# Shaping a minibinder against a TPP-binding domain

The surface this binder covers is built around two helical stretches of the target. One is rich in glycine, which leaves its backbone exposed beside a tryptophan and a methionine. The other presents serines, a leucine and a cysteine, and loops and strands form the rim. The target is a thiamine pyrophosphate (TPP) enzyme N-terminal TPP-binding domain-containing protein from Alphaproteobacteria, and the sequence shown may be just one domain of it.

Target sequence: MSDWSEGVFETLISTGVRQAAYVPDMGLKKLIDLCIAHDAMTTIALTTEEEGMGVLGGAWMGGDRGVLLMQSSGVGNCINMLSLTQSCKFPLLMIVTMRGQYKEFNSWQMPMGQNAQEILKLAGVTARMIDEMDAVAPAVADAAEEVFAENACIAVMVHQKLMPVKTFGK

Starting binder, 80 residues: MIYTLTIIDAGVETEFIYDVPPAESQAFRNELIQVIIDSNAEFRRKHADHDPRDTDEERNRKILRVTVGGITREFIMDAN

Structure prediction before any mutation:
């Protein structure tokens, strides 16, 4: 019934996050729109998800907290650059919307979507799957505290069952 | 606005100071982040044959420390 996006947005603001780096995704659309609309949030569209590590590293350097927003297929685009967070003890907060199947044309994308959590763990990211609507914002709050207090690298993964269902033709 | 970049490589400290106009601060941080990314790649290449039994922190560590606006951040590379 309720949507997790507003609660997560309010949590990002209350925990001091002021930059959001994203690649467009339907599951993140409402959260991204809330970020764009808010005066305190600098919202940055990325060409590829790996650019987020550089952008948010620059934010952190200047004293700003940021969040990286992507869908599960974007995890594959980050693997090489995640070495920065491991080598340099660089704080990274991620919110990853889980995507399942898509049409046959791109079916080879399914292995990444099905394995994204384990792949993040192998790359040194603490990856937490959240499958309860009311638990998403609290999980983001906990992750933000750990990330920015301890220079941790944490991904809050939002289970696909929590995504809004959109009916085409309405 | 004054940026101080301190590089501490195996205990050897080098300092660089930049006076950056506030309007250019974001662009300058993007350049510094690229320096840090390149330093990490170089560090990993130089330590590719690192013996995990060598646990000396100073000899096996490189730090890039950035100070700007009263805020200090460290980007720490350890071979261990």
């Amino acid at each position: 019934m309720s949507d997790w996006s507003e609660g997560v947005f309010e949590t990002l603001i209350s925990t001091g996050v002021r930059q959001a780096a994203y690649v467009p995704d339907m599951g993140l659309k409402k959260l991204i729109d809330l970020c764009i609309a808010h005066d305190a949030m600098t919202t940055i569209a990325l060409t590829t998800e790996e650019e987020g590590m550089g952008v948010l590293g620059g934010a952190w350097m200047g004293g700003d907290r940021g969040v990286l927003l992507m869908q599960s297929s974007g995890v594959g685009n980050c693997i090489n650059m995640l070495s920065l967070t491991q080598s340099c003890k660089f704080p990274l907060l991620m919110i990853v919307t889980m995507r399942g199947q898509y049409k046959e044309f791109n079916s080879w994308q399914m292995p990444m979507g099905q394995n994204a959590q384990e792949i993040l763990k192998l790359a040194g990211v603490t990856a937490r799957m959240i499958d309860e609507m009311d638990a998403v914002a609290p999980a983001v709050a906990d992750a933000a505290e750990e990330v920015f207090a301890e220079n941790a690298c944490i991904a809050v993964m939002v289970h696909q069952k929590l995504m809004p269902v959109k009916t085409f033709g309405k | 606005m004054i940026y101080t970049l301190t590089i501490i490589d195996a205990g050897v400290e080098t300092e660089f100071i930049y006076d950056v106009p506030p309007a250019e601060s974001q662009a300058f941080r993007n350049e510094l982040i690229q320096v840090i990314i390149d330093s990490n790649a170089e560090f990993r290449r130089k330590h590719a044959d690192h013996d995990p039994r060598d646990t000396d922190e100073e000899r096996n560590r490189k730090i890039l420390r950035v100070t700007v606006g009263g805020i200090t951040r460290e980007f720490i590379m350890d071979a261990n």

Structures and changes in binding alike come from computer prediction, not from measurements in the lab.

At the start, the binder's helix 1 lays Arg29, Leu32 and Ile33 along the target's Gly54–Gly62 stretch, while its Ile37, Asn40 and Arg44 meet the target's Ser83–Cys88 stretch. Strands 3 and 4 of the binder cover the target's Trp60, Met61 and Cys88. Each candidate makes one swap in the running best and is compared with it.

## 1. Asp78→Glu

The thing to know about Asp78→Glu is that it leaves predicted binding about the same. On strand 4, Asp78 only grazes the target's Ser87 and Lys89. The longer glutamate forms a salt bridge with that lysine, but such pairs often gain little when they must compete with water. The starting design remains the running best.

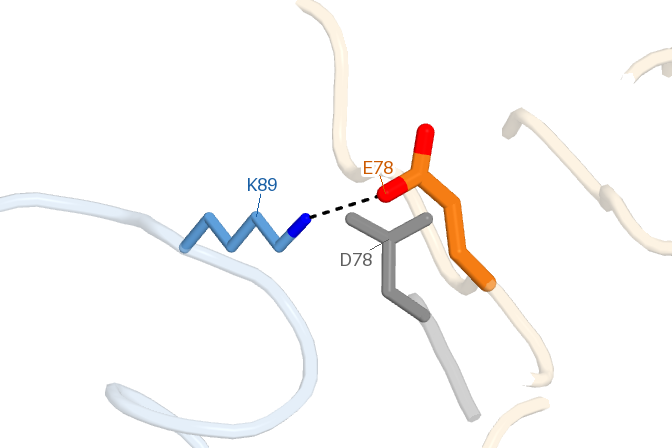
Asp78→Glu beside the target's Lys89, with the old side chain in gray, the new one in orange and the target residue in blue. Throughout, dashed lines are the polar contacts of just the one model drawn; the discussion ignores those that don't recur across predictions.

## 2. Ile33→Val

Consider Ile33→Val, which is predicted to worsen binding. On helix 1, Ile33 rests against the target's Gly54, Gly57 and Met61. The variant cannot be placed reliably, so its contacts are unknown. Valine may give up reach while keeping a bulky branch next to the backbone, a shape that suits helices poorly. The swap is dropped.

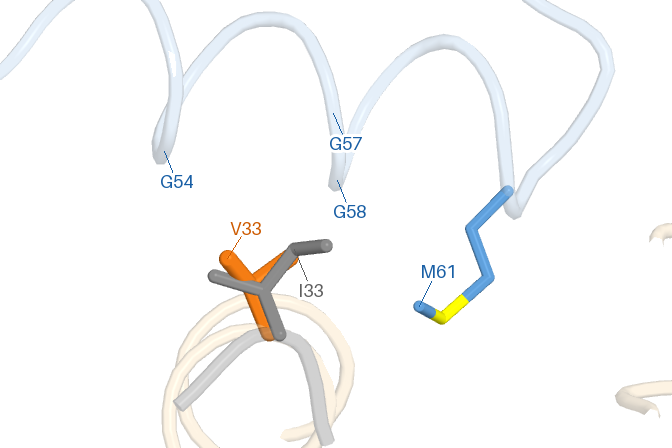
Ile33→Val with the target's Gly54, Gly57, Gly58 and Met61.

## 3. Phe75→Ala

The Phe75→Ala variant, modelled in complex with the target, is seemingly a far stronger binder. On strand 4, the phenylalanine lies against the target's Trp60, Met61 and Cys88, whereas alanine touches its Met61 and Phe90.

The effects spread to helix 1. The binder's Ile33 and Ile36 now reach the target's Phe90, and the binder's Arg44 hydrogen-bonds to the target's backbone at Ser87. In exchange, binder residues Leu32 and Met77 lose touch with the target's Met61 and Cys88, respectively. A plausible reading is that the large ring keeps the two surfaces from settling together. This candidate becomes the running best.

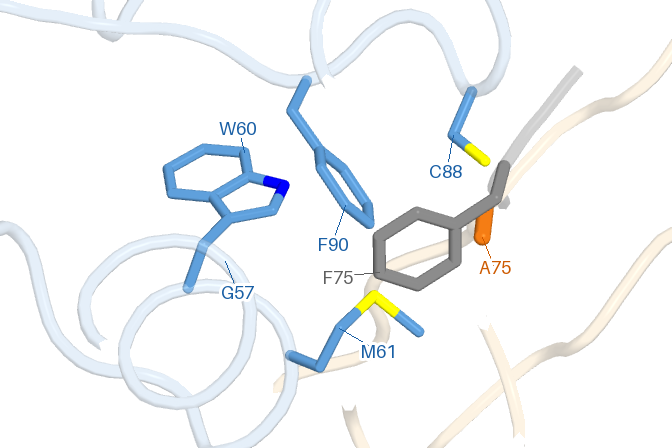
Phe75→Ala among the target's Trp60, Met61, Cys88 and Phe90.

## 4. Ile37→Ala

With Ile37→Ala, the binder is predicted to hold the target about as tightly. In the running best, this helix 1 isoleucine contacts the target's Met81 and Leu84. Alanine keeps only Leu84, which suggests that the extra reach adds little. Ile37 stays.

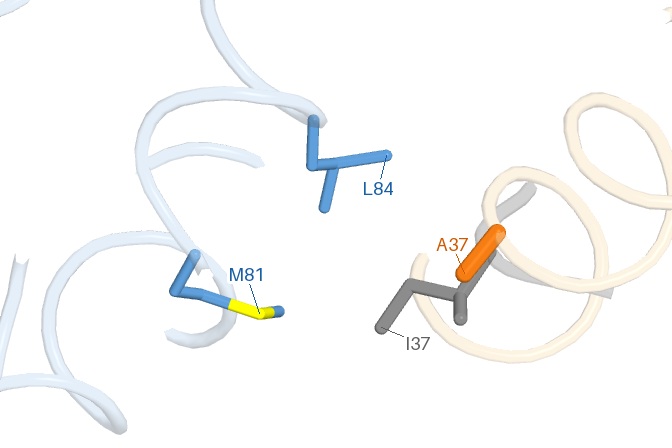
Ile37→Ala next to the target's Met81 and Leu84.

## 5. Arg73→Lys

The predicted consequence of Arg73→Lys is greatly weakened binding. From strand 4, arginine hydrogen-bonds to the backbone of the target's Trp60 and lies along Trp60, Met61 and Gly63, despite the like charge of the target's Arg65 nearby. Lysine still touches Trp60 and Met61 but loses the hydrogen bond and Gly63. The binder's Ile71 and Ile76 also part from the target's Gly63 and Lys89, respectively.

Both side chains are positive, so the difference probably lies in the reach and hydrogen-bonding geometry of arginine's flat guanidinium group. Arg73 is retained.

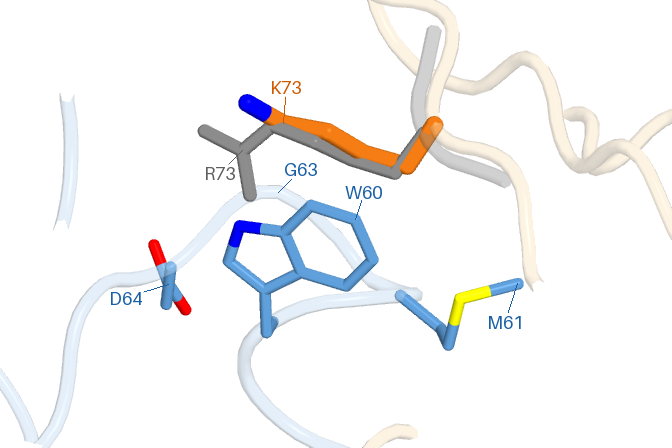
Arg73→Lys with the target's Trp60, Met61, Gly63 and Asp64.

## 6. Gln26→His

The thing to know about Gln26→His is that it sharply weakens the modelled interaction. On helix 1, Gln26 hydrogen-bonds to the target's Gln19 and leans on the target's Ile44, both in strands. Histidine merely brushes Gln19. Although it is also polar, its rigid ring apparently cannot reach where the flexible glutamine puts its amide. The running best is unchanged.

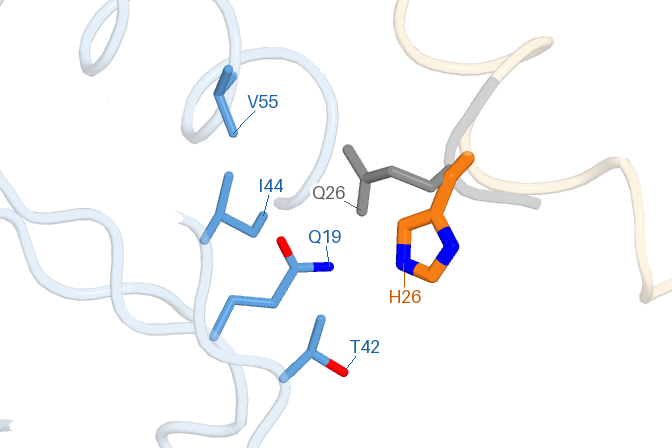
Gln26→His near the target's Gln19, Thr42, Ile44 and Val55.

## 7. Arg29→Tyr

Consider Arg29→Tyr, which is expected to improve binding. This helix 1 arginine contacts the target's Gly58 and Gly62, hydrogen-bonds to the Gly62 backbone and forms a salt bridge with Asp64. Tyrosine spreads over the target's Gly58, Ala59, Gly62 and Asp64, and hydrogen-bonds to that aspartate. The binder's Tyr3 and Leu32 gain contact with the target's Gly62 and Met61, respectively, while the binder's Val68 and Ile71 ease away from the target's Gly62 and Gly63.

Exposed glycine backbone makes a good resting place for an aromatic ring, which may more than repay the lost salt bridge. Tyr29 joins Ala75 in the running best.

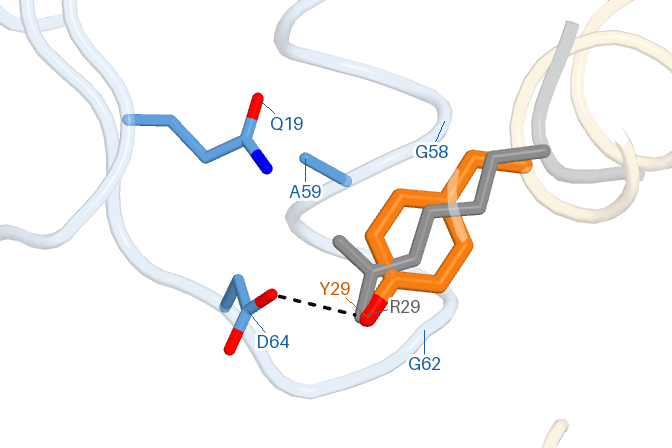
Arg29→Tyr with the target's Gly58, Ala59, Gly62 and Asp64.

## 8. Glu74→Ala

The Glu74→Ala variant, as modelled, is a far weaker binder. On strand 4, Glu74 makes only glancing contact with the target's Met61, Cys88 and Phe90, yet the variant has no dependable placement on the target. The contacts do not explain this result. Glu74 stays.

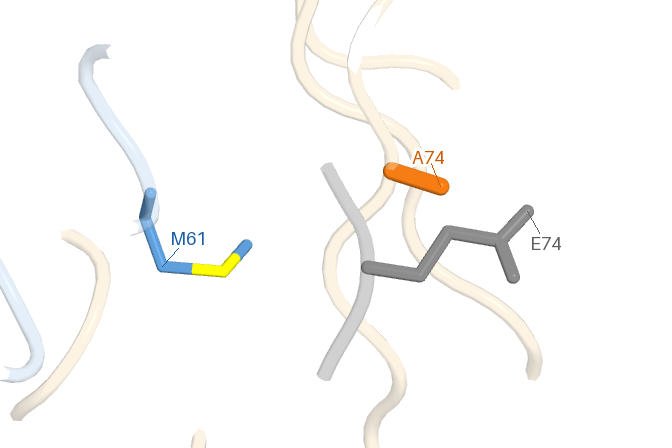
Glu74→Ala, laid onto the earlier design's pose, near the target's Met61.

## 9. Arg73→Val

With Arg73→Val, the binder is predicted to grip the target far less tightly. No trustworthy complex emerges. Valine generally suits a strand, but its short, nonpolar side chain cannot reproduce arginine's hydrogen bond to the target's Trp60 backbone. Together with lysine, it suggests that this position depends on the guanidinium group. The swap is dropped.

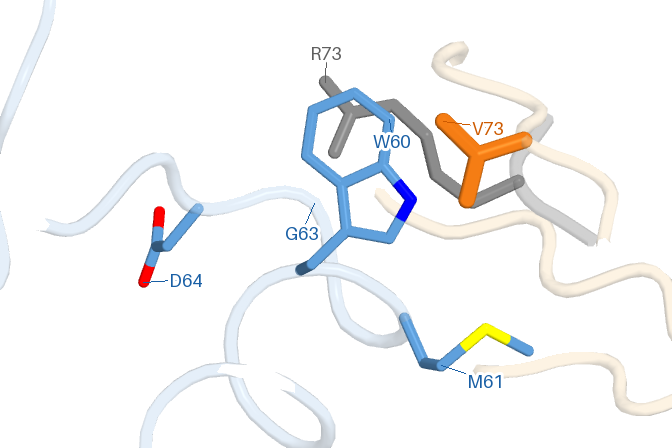
Arg73→Val, overlaid on the earlier design's pose, with the target's Trp60, Met61, Gly63 and Asp64.

## 10. Glu74→Tyr

The computed consequence of Glu74→Tyr is severely weakened binding. As with alanine, the variant's position on the target is uncertain, and glutamate's faint contacts offer no explanation. Since a small and a large replacement both fare badly, Glu74 may support the binder's own structure, although that is conjecture. The running best keeps it.

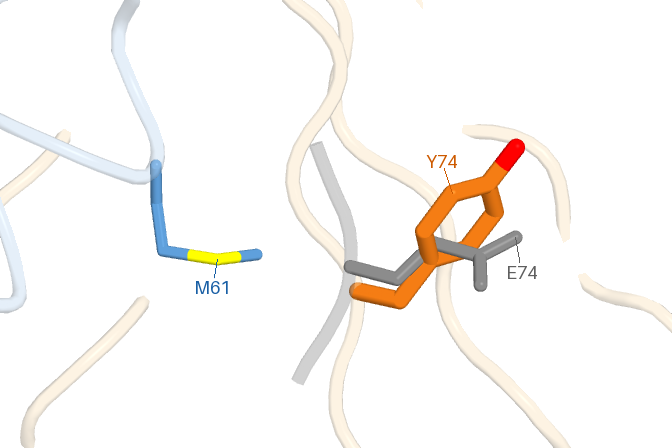
Glu74→Tyr, placed on the earlier design's pose, near the target's Met61.

## 11. Arg44→Asp

The thing to know about Arg44→Asp is that it greatly weakens the predicted interaction. From helix 1, Arg44 donates a hydrogen bond to the backbone of the target's Ser87. The variant yields no reliable arrangement to inspect. Aspartate is much shorter, oppositely charged and unable to donate that bond, and any of these differences could matter. Arg44 stays.

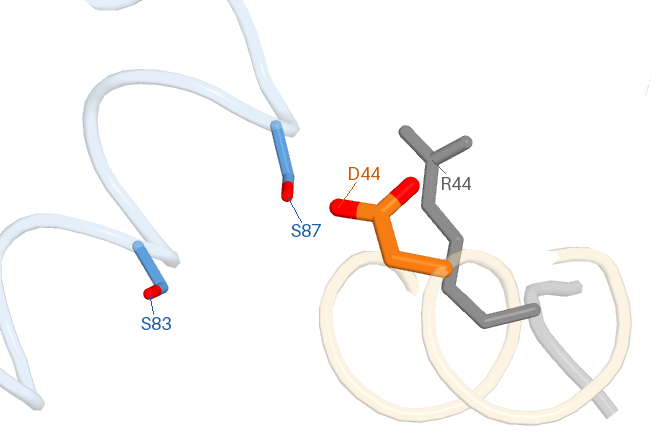
Arg44→Asp, laid onto the earlier design's pose, with the target's Ser83 and Ser87.

## 12. Val68→Thr

Consider Val68→Thr, which is predicted to leave binding largely alone. On strand 3, valine skims the target's Gly62 and Gly63, and the similarly shaped threonine skims only Gly62. Adding a hydroxyl seems to matter little at this fringe of the interface. The swap is not carried forward.

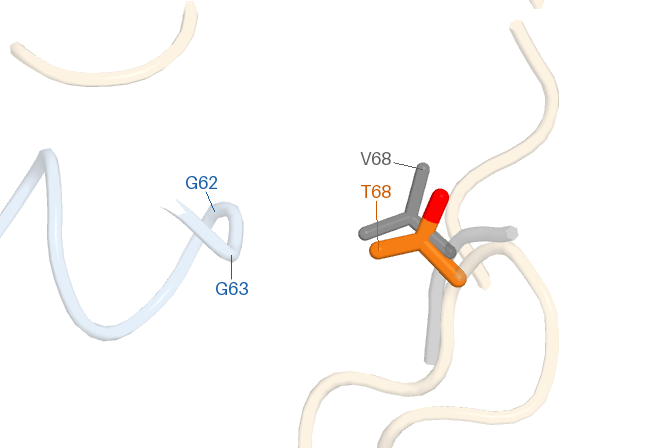
Val68→Thr beside the target's Gly62 and Gly63.

## 13. Met77→His

The Met77→His variant, modelled with the target, is seemingly no different as a binder. Either side chain at this strand 4 position makes only light contact with the target's Ser87 and Cys88. A salt bridge that the running best makes between its Asp78 and the target's Lys89 disappears, again suggesting that pairing with this lysine contributes little. Met77 stays.

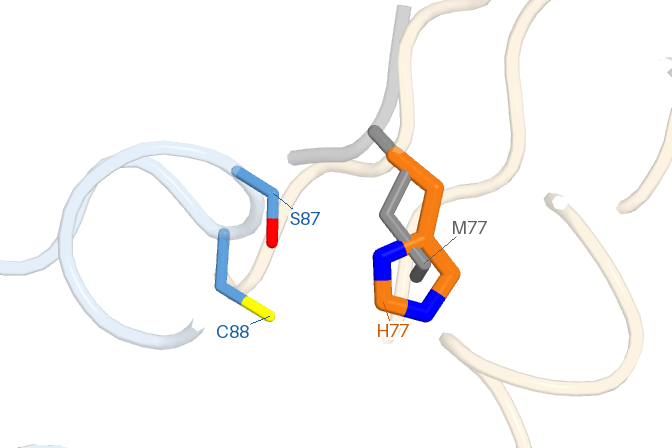
Met77→His next to the target's Ser87 and Cys88.

## 14. Ile36→Met

With Ile36→Met, the binder is expected to bind about as tightly. On helix 1, isoleucine sits against the target's Met61 and Phe90, and methionine adds Cys88. The binder's Leu64 and Met77 also gain contact with the target's Met61 and Cys88, respectively. However, the binder's Ile33 loses the target's Gly58 and Phe90, and the binder's Ala75 loses the target's Met61. The gains and losses appear to cancel, and Ile36 remains.

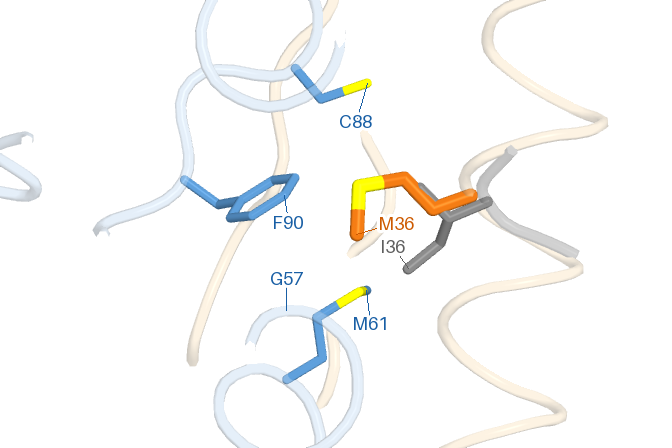
Ile36→Met among the target's Gly57, Met61, Cys88 and Phe90.

## 15. Ile33→Gly

The predicted consequence of Ile33→Gly is strengthened binding. Isoleucine here presses on the target's Gly54, Gly57, Gly58 and Phe90, whereas glycine hardly meets Gly54 and Gly58. Its helix 1 neighbours do more: Leu32 reaches the target's Gly58, and Ile36 the target's Gly57 and Leu84. The binder's Arg73 is also no longer close to the target's positive Arg65. Against this, binder residues Ile37 and Ala75 lose the target's Leu84 and Phe90, respectively.

Glycine usually destabilizes a helix, but removing the side chain may let this one nestle against the target's glycines. Valine, tried in an earlier background, would shorten the side chain without clearing that space. This candidate becomes the running best.

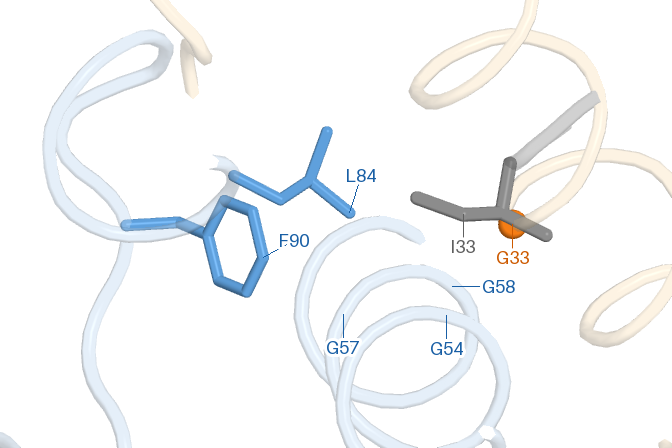
Ile33→Gly with the target's Gly54, Gly57, Gly58, Leu84 and Phe90.

## 16. Ala75→Val

The thing to know about Ala75→Val is that it leaves the computed binding strength about the same. Alanine touches the target's Met61 from strand 4, and valine adds Cys88 and Phe90. However, the target's Cys88 loses its contact with the binder's Ile36 and its backbone hydrogen bond with the binder's Ile76. The salt bridge from the binder's Asp78 to the target's Lys89 also goes. Modest bulk thus seems tolerable but unrewarded, and Ala75 stays.

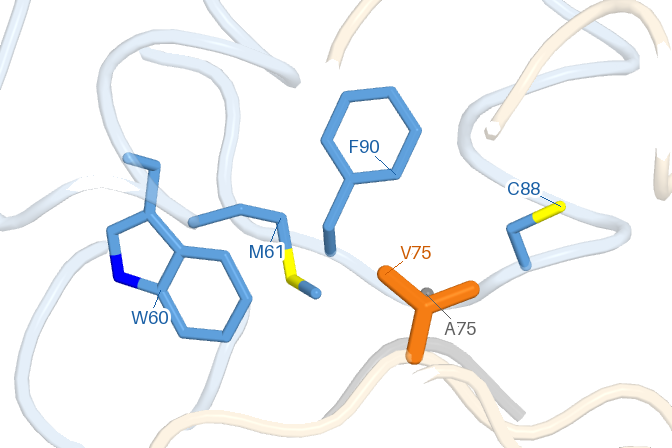
Ala75→Val among the target's Trp60, Met61, Cys88 and Phe90.

## What this target wants from a binder

The best design overall is candidate 15, carrying Arg29→Tyr + Ile33→Gly + Phe75→Ala. It is predicted to bind far better than the start, and its interface is modelled with confidence.

Final sequence: MIYTLTIIDAGVETEFIYDVPPAESQAFYNELGQVIIDSNAEFRRKHADHDPRDTDEERNRKILRVTVGGITREAIMDAN

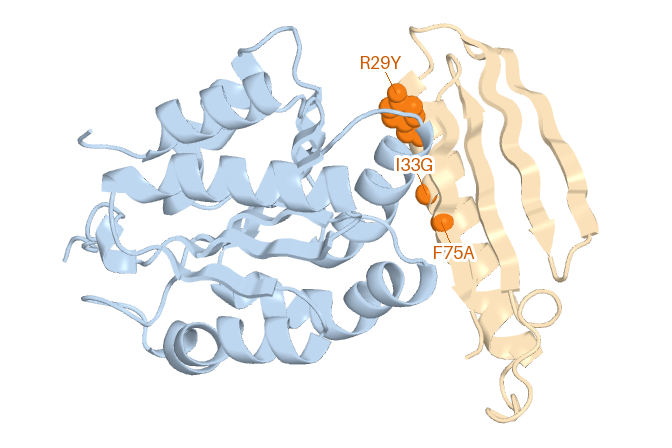
The whole final complex, with the target in pale blue, the binder in pale orange and the side chains that differ from the start as orange spheres.

The predictions favor a snug nonpolar centre. The binder's Leu32, Ile36, Val66 and Ala75 surround the target's Met61, and its Tyr29 covers glycine-rich surface while hydrogen-bonding to the target's Gly62 and Asp64. Leaving room appears to help: glycine is preferred at binder position 33, and a small side chain such as alanine or valine at 75.

Around that centre, they favor well-placed hydrogen bonds, particularly from the binder's Gln26 to the target's Gln19 and from its Arg73 to the target's backbone. The binder's Asn40 and Ile76 also bond to the target's Ser87 and Cys88, respectively, although no swap tests them. The binder's Arg44 and Glu74 look worth keeping, even though neither is among the final design's main contacts.

On the binder, the predictions argue against phenylalanine at 75, valine at 33, histidine at 26, aspartate at 44, lysine or valine at 73, and alanine or tyrosine at 74. Positions 36, 37, 68, 77 and 78 each accept the swap tried there with little change in predicted binding.